Mutating an antibody Fv against a four helix bundle protein

The target is a four helix bundle protein from Gemmatimonadota.

Target sequence: MPNNPKNLMVLARARAFAVELHRAVDRRERLLGRASPGLRNQMLRASMSIPLNIAEGAGKDTRAEFAQFVGHAIGSANEVEQQMLLAQALTLFDGEIDPLLDECREIRMMLYGLRKRLQSID

Starting Fv, numbered sequentially along each chain: VH: QVQLVQSGAEVKKPGSSVKVSCKASGGIFNNYGYHWVRQAPGQGLEWMGEIVLFFALLDYNQRFKGRVTITADESTSTAYMELSSLRSEDTAVYYCARTSVYFSEQENNIWGQGTLVTVSS VL: DIVMTQTPLSLSVTPGQPASISCRSSQSLVDSDGDNRLHWYLQKPGQSPQLLIYEASNRASGVPDRFSGSGSGTDFTLKISRVEAEDVGVYYCMQTVHLPYTFGQGTKLEIK

In silico complex, binder last:
Amino acid sequence: MPNNPKNLMVLARARAFAVELHRAVDRRERLLGRASPGLRNQMLRASMSIPLNIAEGAGKDTRAEFAQFVGHAIGSANEVEQQMLLAQALTLFDGEIDPLLDECREIRMMLYGLRKRLQSID
Amino acid sequence: QVQLVQSGAEVKKPGSSVKVSCKASGGIFNNYGYHWVRQAPGQGLEWMGEIVLFFALLDYNQRFKGRVTITADESTSTAYMELSSLRSEDTAVYYCARTSVYFSEQENNIWGQGTLVTVSS
Amino acid sequence: DIVMTQTPLSLSVTPGQPASISCRSSQSLVDSDGDNRLHWYLQKPGQSPQLLIYEASNRASGVPDRFSGSGSGTDFTLKISRVEAEDVGVYYCMQTVHLPYTFGQGTKLEIK
């Protein structure tokens, strides 16, 4: 079914990212969880907000409303990227965070592509 | 990397239908949107619609609503455009073209070779 | 539908000389992100269209730097600083800000 938001592959991709970040944070609980528990909590919250905003937007009645929530998901992707960079700069993550950074950036690019198309409505 | 190969030329009678295929090679099929554009002989370009499976989006030019159906088959990496109730003014070259789902990809507007559809009695 | 008007409709240029093509839209082509959703295509004789410029001013990959795009809102220009024989064909502008997407009527470029 074309135009069915439930088949939205970018949502599935964002959800997988949030899960993988959760697992990566759990593997580093002694560093991030002890040294910077506020950053840890913010990272997990921002990463979960990406798929949740996409899902909420996909349930809206109009493409304009959907585009607004895609904008919120982009904002959350920006936030979690900076939080990952901060954790890396504070040496609370090793080089393993780089694949998560790459994935976050890819998701953001896809969300821009989605929003551009949603905004093309008459 | 990506190549779009369209089905061959067709001659059709008024009132019939035509289904043009556009087979993509290279890349991940769902990472692109697929547009259909037509060009009547000696005329300019006319956009018909776009399908983007990755975003679950399908858009049509209202001028063709009810006569055009755009579909895609991920398993064969093929996009399709079907135009029904053909008239002589539907004689044109039909092109498929793809665009990236990624905002930052620059040169991913690749076009198929075109399919001439001739509608005559 | 957004009407896209190109001028001139035909252009004859001596090799090595500049060329300029104008595209004017009936409505603003600026989207809510502030981007101009105006694109330029070249259709060489007997070929499919190919993308030259996207979003008013960005050259597509592999396009020579003698091609440049400029403009904003409703007025856009494609410039070729030094026309070469391989530049012959029909140039189209296209908007992607509102459905249906629409093209200009085309500008045929020929060599004198």

All structures and effects on binding described here are computed, and none has been tested by experiment.

Step 1 makes the heavy mutations F54Y/V101W. Heavy Phe54 lies against target Met9, Val10 and Met110, with a main-chain hydrogen bond to Met9, while heavy Val101 only grazes target Met109, Met110, Gly113 and Arg117. Once these mutations are made, the binder is predicted to grip far more loosely than the starting design, and they are dropped. The variant cannot be placed reliably on the target. Both side chains grow, so crowding is plausible, but either could be responsible.

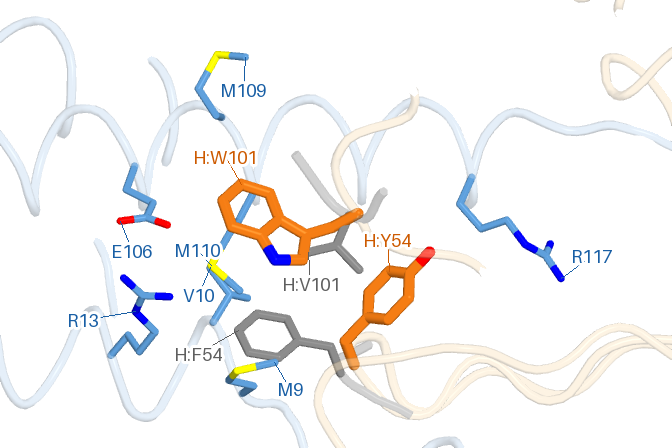
Heavy F54Y/V101W near target Met9, Val10, Met109, Met110 and Arg117, with old side chains in gray, new ones in orange and target residues in blue. Each close-up shows one of several predicted models, with close polar atoms joined by dashes; the text follows the consensus of the predictions, so the two can differ.

Step 2 pairs heavy F103S with light V30L. Heavy Phe103 rests on target Tyr112 and Lys116 and forms a main-chain hydrogen bond with target Met109; light Val30 has no lasting contact. Per the model, the pair probably leaves affinity about where it was, so the starting design stays. Serine keeps the same neighbors and the hydrogen bond, and the leucine remains off the target. The backbone at heavy 103 may therefore matter more than the ring.

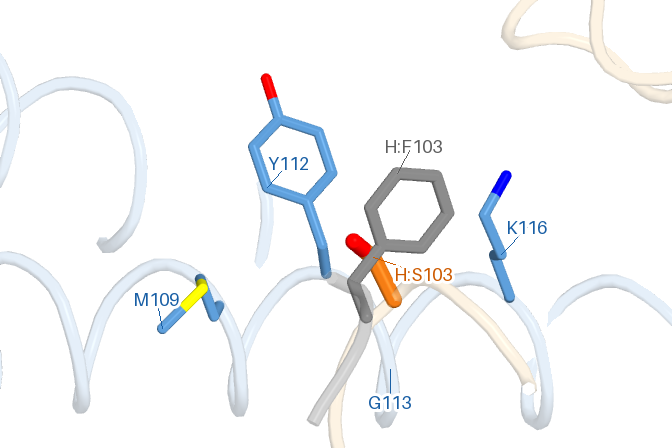
Heavy F103S beside target Met109, Tyr112, Gly113 and Lys116.

Step 3, heavy V52G, removes a side chain that sits against target Arg117. Built from the starting design, this variant is the weaker binder in the prediction and is set aside. Glycine hardly reaches the arginine, which also loses its hydrogen bonds to heavy Thr99 and Ser100, and heavy Phe55 leaves target Val10. New packing by heavy Glu50 and Ala56 does not compensate. The valine probably helps hold the long, flexible arginine where its polar partners can reach it.

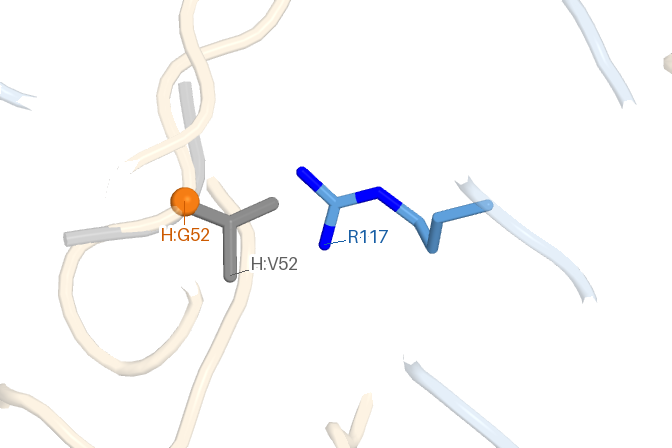
Heavy V52G next to target Arg117.

Step 4 introduces heavy N30I/Y102K. Heavy Asn30 touches target Met9, and heavy Tyr102 lies across target Glu106, Met109 and Met110. The variant is computed to bind more strongly than the starting design and becomes the best design so far. Isoleucine keeps the Met9 contact, offering a nonpolar partner to a nonpolar side chain. Lysine covers the same residues as the tyrosine and adds a salt bridge to target Glu106, although light Arg37 loses its hydrogen bonds to target Lys116 and Ser120. The charge pair is an attractive explanation, but the two mutations cannot be credited separately.

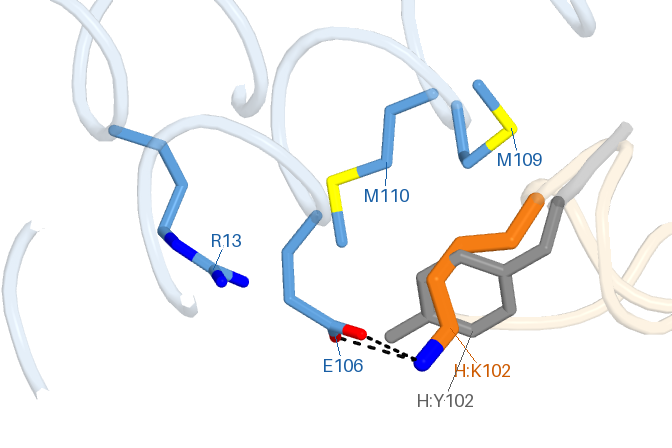
Heavy Y102K with target Arg13, Glu106, Met109 and Met110.

Step 5 adds heavy V52I/A56Y to that design. Heavy Val52 leans on target Arg117, and heavy Ala56 has no steady partner. The predicted strength of binding shrinks, and neither mutation is kept. Isoleucine still meets the arginine and tyrosine now reaches target Asn3 and Asn7, so the contacts do not explain the loss. Touching more of the target is evidently no guarantee of improvement.

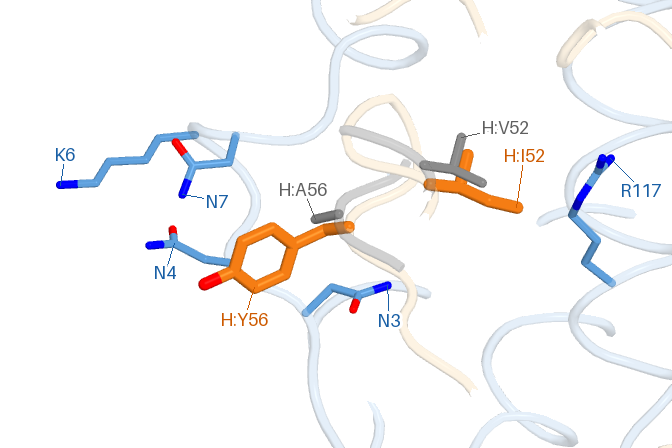
Heavy V52I/A56Y with target Asn3, Asn4, Lys6, Asn7 and Arg117.

Step 6 is heavy F55L alone. The phenylalanine ring sits among target Met110, Gly113, Leu114 and Arg117. With leucine there, the binder is expected to hold the target far more loosely than the best design so far, which stands. No dependable bound arrangement emerges. Those target residues lie on one face of a helix, where the glycine should leave a shallow hollow. A broad, flat ring probably covers it in a way that a smaller, branched side chain cannot, even though both are hydrophobic.

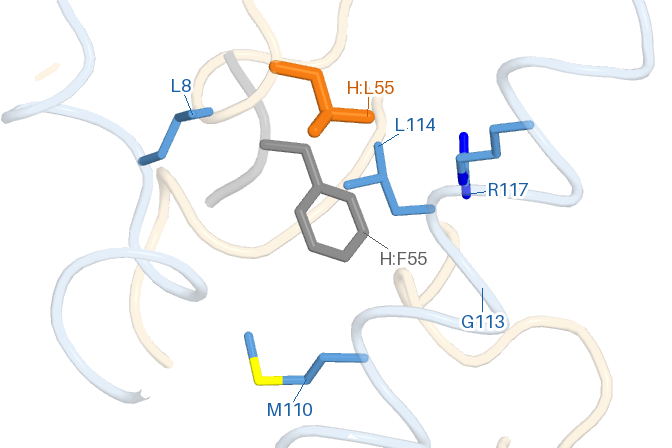
Heavy F55L among target Leu8, Met110, Gly113, Leu114 and Arg117.

Step 7 combines heavy F55Y with light D35Y. Heavy Phe55 occupies that same helical patch, and light Asp35 forms a salt bridge with target Lys116. Per the model, the pair probably lowers affinity sharply, and it is discarded. The complex is too uncertain to read contacts from. Burying a hydroxyl in a largely nonpolar site could be costly, as could losing the salt bridge, and this step cannot distinguish them.

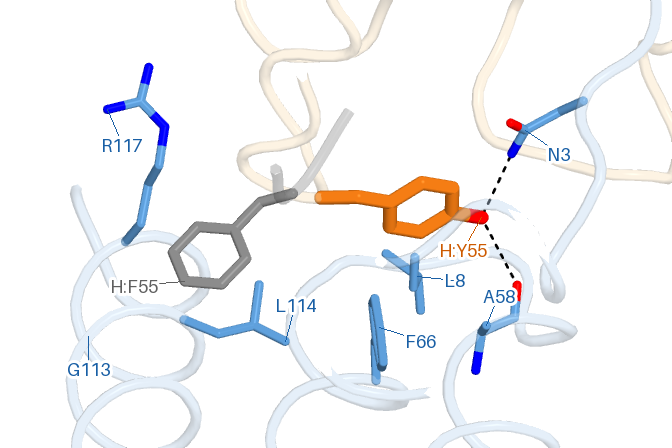
Heavy F55Y with target residues including Leu8, Gly113, Leu114 and Arg117.

Step 8 makes heavy E50Q/F54I. Heavy Glu50 pairs its charge with target Arg117, while heavy Phe54 covers target Met9, Val10 and Met110. Compared with the best design so far, the variant is predicted to be much the weaker binder and is not carried forward. It has no convincing position on the target. Glutamine retains the glutamate's shape without its charge, and isoleucine gives up the ring's reach; either loss might account for the result.

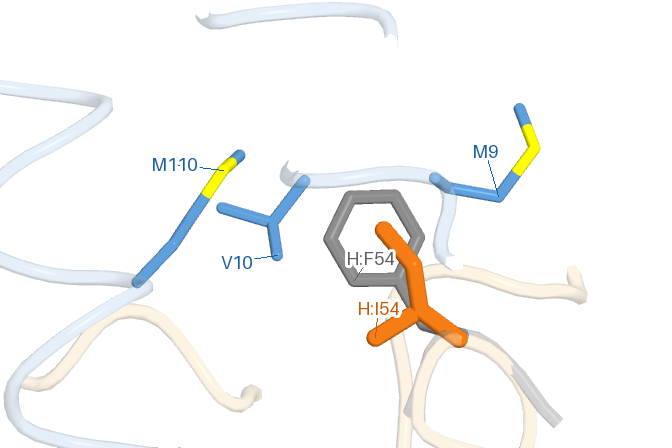
Heavy F54I, laid onto the earlier design's pose, beside target Met9, Val10 and Met110.

Step 9 tries heavy V52Q/S100W. Both original residues are near target Arg117, the valine pressed against it and the serine just brushing it. The variant is modeled as binding far less strongly than the best design so far, so both mutations are dropped. Its contacts cannot be assigned with confidence. A polar amide replacing the valine, or a bulky indole replacing the serine, could disturb the arginine's surroundings.

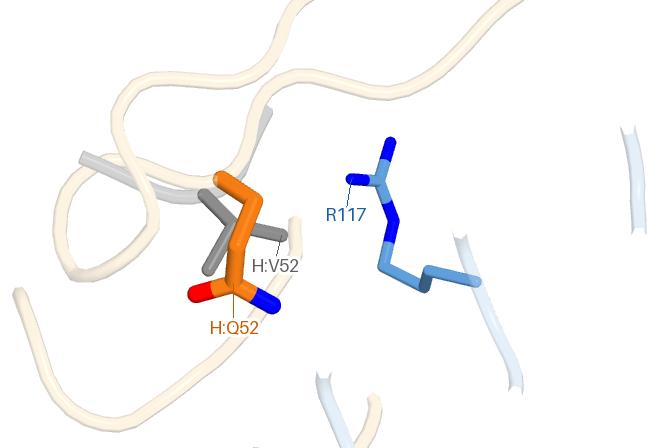
Heavy V52Q alongside target Arg117.

Step 10 is heavy N31Y, at an asparagine that makes no consistent contact with the target. The computed strength of binding grows, and this becomes the best design so far. The tyrosine hydrogen-bonds to target Arg13 and lies against target Met110. Nearby, heavy Phe54 gains a main-chain hydrogen bond to target Val10 and contact with Arg13, and heavy Ala56 meets target Pro2. Here a single mutation earns the credit. The longer side chain probably spans a gap that asparagine could not, supplying a ring for the methionine and a polar partner for the arginine.

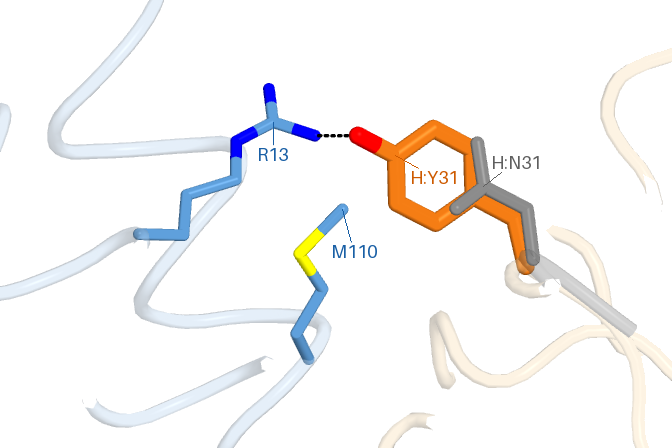
Heavy N31Y with target Arg13 and Met110.

Step 11 brings heavy V101Y together with light D31Q. Heavy Val101 now rests on target Met110, and light Asp31 forms a salt bridge with target Lys116. Once both are mutated, the predicted grip is far looser than that of the best design so far, and the pair is rejected. No trustworthy complex results. As in step 1, a large aromatic at heavy 101 may not fit, but it again comes with another mutation, and the lost charge could matter as much.

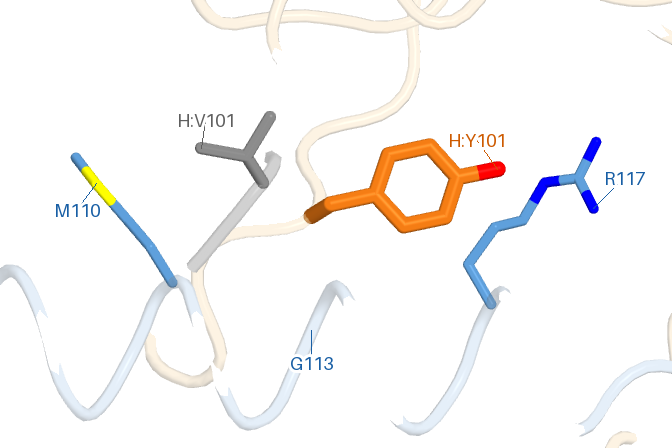
Heavy V101Y near target Met110, Gly113 and Arg117.

Step 12, light S32D, replaces a serine that hydrogen-bonds to target Gln119. Per the model, this probably makes little difference to affinity, and serine is retained. Aspartate still touches the glutamine but loses the hydrogen bond. That bond may be worth little, or the extra negative charge near target Arg115 and Lys116 may offset its loss.

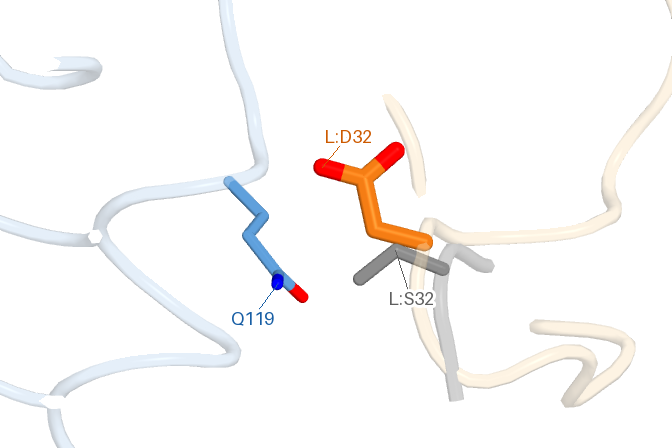
Light S32D beside target Gln119.

Step 13 is light Y101W, at a tyrosine lying against target Ser120. Built from the best design so far, the variant is predicted to be neither clearly stronger nor weaker, and it is not adopted. Tryptophan only skims the serine, while heavy Ala56 loses touch with target Pro2 and heavy Leu57 with target Leu114. These particular contacts seem to contribute little.

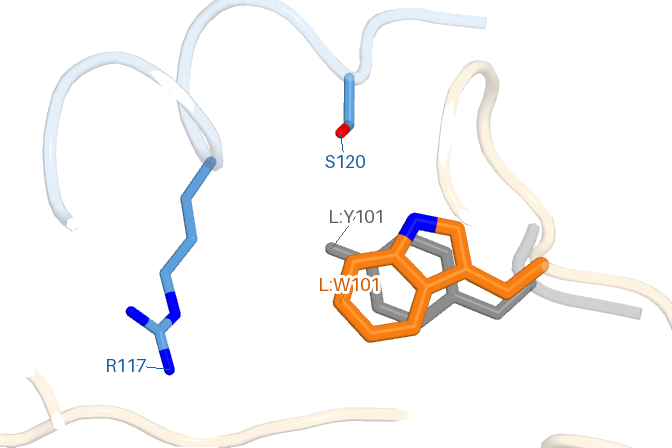
Light Y101W with target Arg117 and Ser120.

Step 14 makes heavy L57S/S104T. Heavy Leu57 nestles against target Leu114, Arg117 and Leu118, and heavy Ser104 touches target Met109. The variant is expected to bind far less strongly than the best design so far and is abandoned. Its placement on the target is unresolved. Stripping a hydrophobic side chain from the target leucines is a plausible cause, although the branched threonine cannot be ruled out.

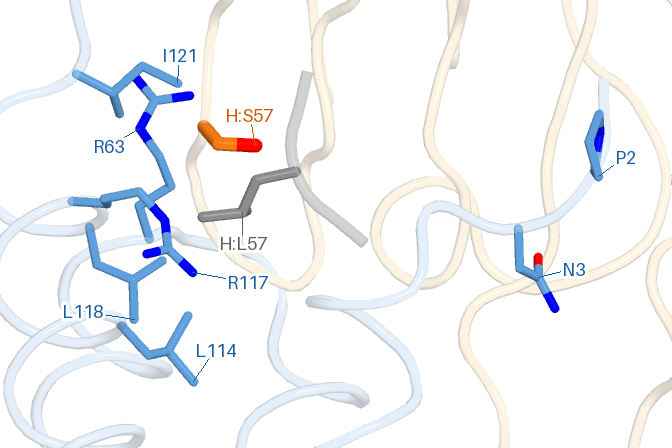
Heavy L57S with target residues including Arg63, Leu114, Arg117, Leu118 and Ile121.

Step 15 pairs heavy F55H with light T96Q. Heavy Phe55 contacts target Val10 as well as the patch around Gly113, and light Thr96 makes a backbone hydrogen bond to target Ser120. Predicted binding strength shrinks greatly, so neither mutation survives. There is no reliable complex to inspect. Histidine is flat but smaller and more polar than phenylalanine, which fits the earlier signs that this site needs a nonpolar ring. The longer glutamine may also interfere.

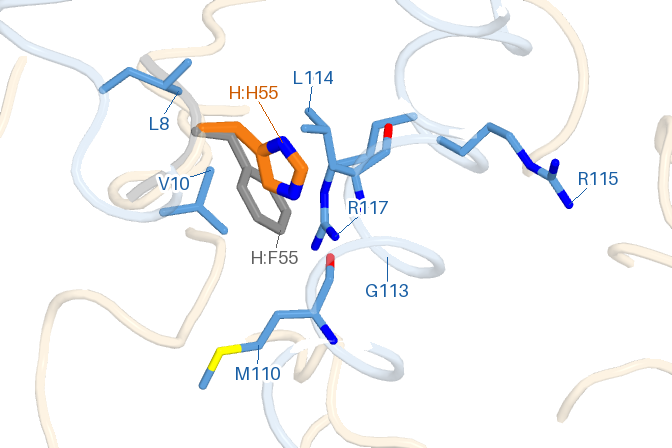
Heavy F55H, laid onto the earlier design's pose, near target Val10, Met110, Gly113, Leu114 and Arg117.

Step 16 introduces heavy I30L/S104L. Heavy Ile30 sits against target Met9 and heavy Ser104 against target Met109. With these mutations, the binder is predicted to grip more loosely than the best design so far, which is retained. Neither leucine holds a steady contact, and heavy Phe54 and Leu57 lose their packing against target Arg13 and Leu114, respectively. Shape seems to count beside these methionines as well as hydrophobicity, though each mutation's share is unknown.

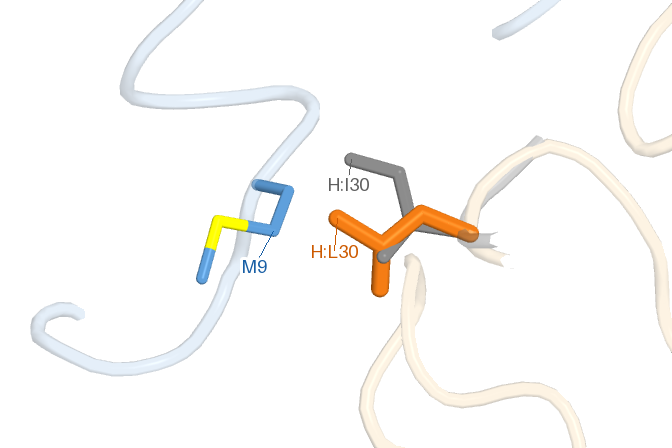
Heavy I30L next to target Met9.

The best design overall is that of step 10, carrying heavy N30I/N31Y/Y102K with an unchanged light chain. It is predicted to bind far better than the starting design, and its interface is modeled with confidence.

Final sequence: VH: QVQLVQSGAEVKKPGSSVKVSCKASGGIFIYYGYHWVRQAPGQGLEWMGEIVLFFALLDYNQRFKGRVTITADESTSTAYMELSSLRSEDTAVYYCARTSVKFSEQENNIWGQGTLVTVSS VL: DIVMTQTPLSLSVTPGQPASISCRSSQSLVDSDGDNRLHWYLQKPGQSPQLLIYEASNRASGVPDRFSGSGSGTDFTLKISRVEAEDVGVYYCMQTVHLPYTFGQGTKLEIK

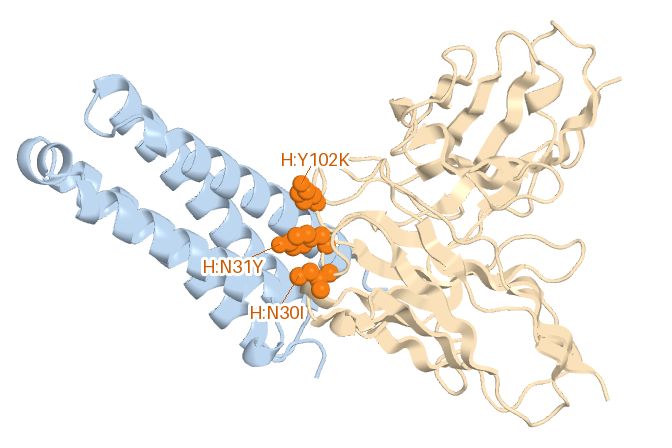
The whole final complex, with the target pale blue, the binder pale orange and the side chains of heavy N30I/N31Y/Y102K as orange spheres.

The predictions favor a binder that covers the target's nonpolar surface from Met9 and Val10 to Met110, Gly113, Leu114 and Leu118, using heavy Phe54, Phe55 and Leu57. The case is clearest for phenylalanine at heavy 55, where even leucine is very costly. Target Arg117 appears to need both close packing, from heavy Val52, and polar partners, namely the charge of heavy Glu50 and hydrogen bonds from heavy Thr99 and Ser100. Acidic side chains also meet other basic residues: heavy Asp59 pairs with target Arg63, and light Asp31, Asp33 and Asp35 gather around target Lys116.

The predicted gains come beside this core, from tyrosine at heavy 31 reaching target Arg13 and Met110, and from isoleucine at heavy 30 together with a lysine at heavy 102 that faces target Glu106. Heavy 103 and light 30, 32 and 101 tolerate the replacements tried, without benefit. The predictions argue against replacing heavy Phe55 or trimming heavy Val52 to glycine. With less certainty, because those mutations came in pairs, they also discourage neutralizing the interface acids, altering heavy Phe54 or Leu57, and putting larger side chains at heavy 100, 101 or 104.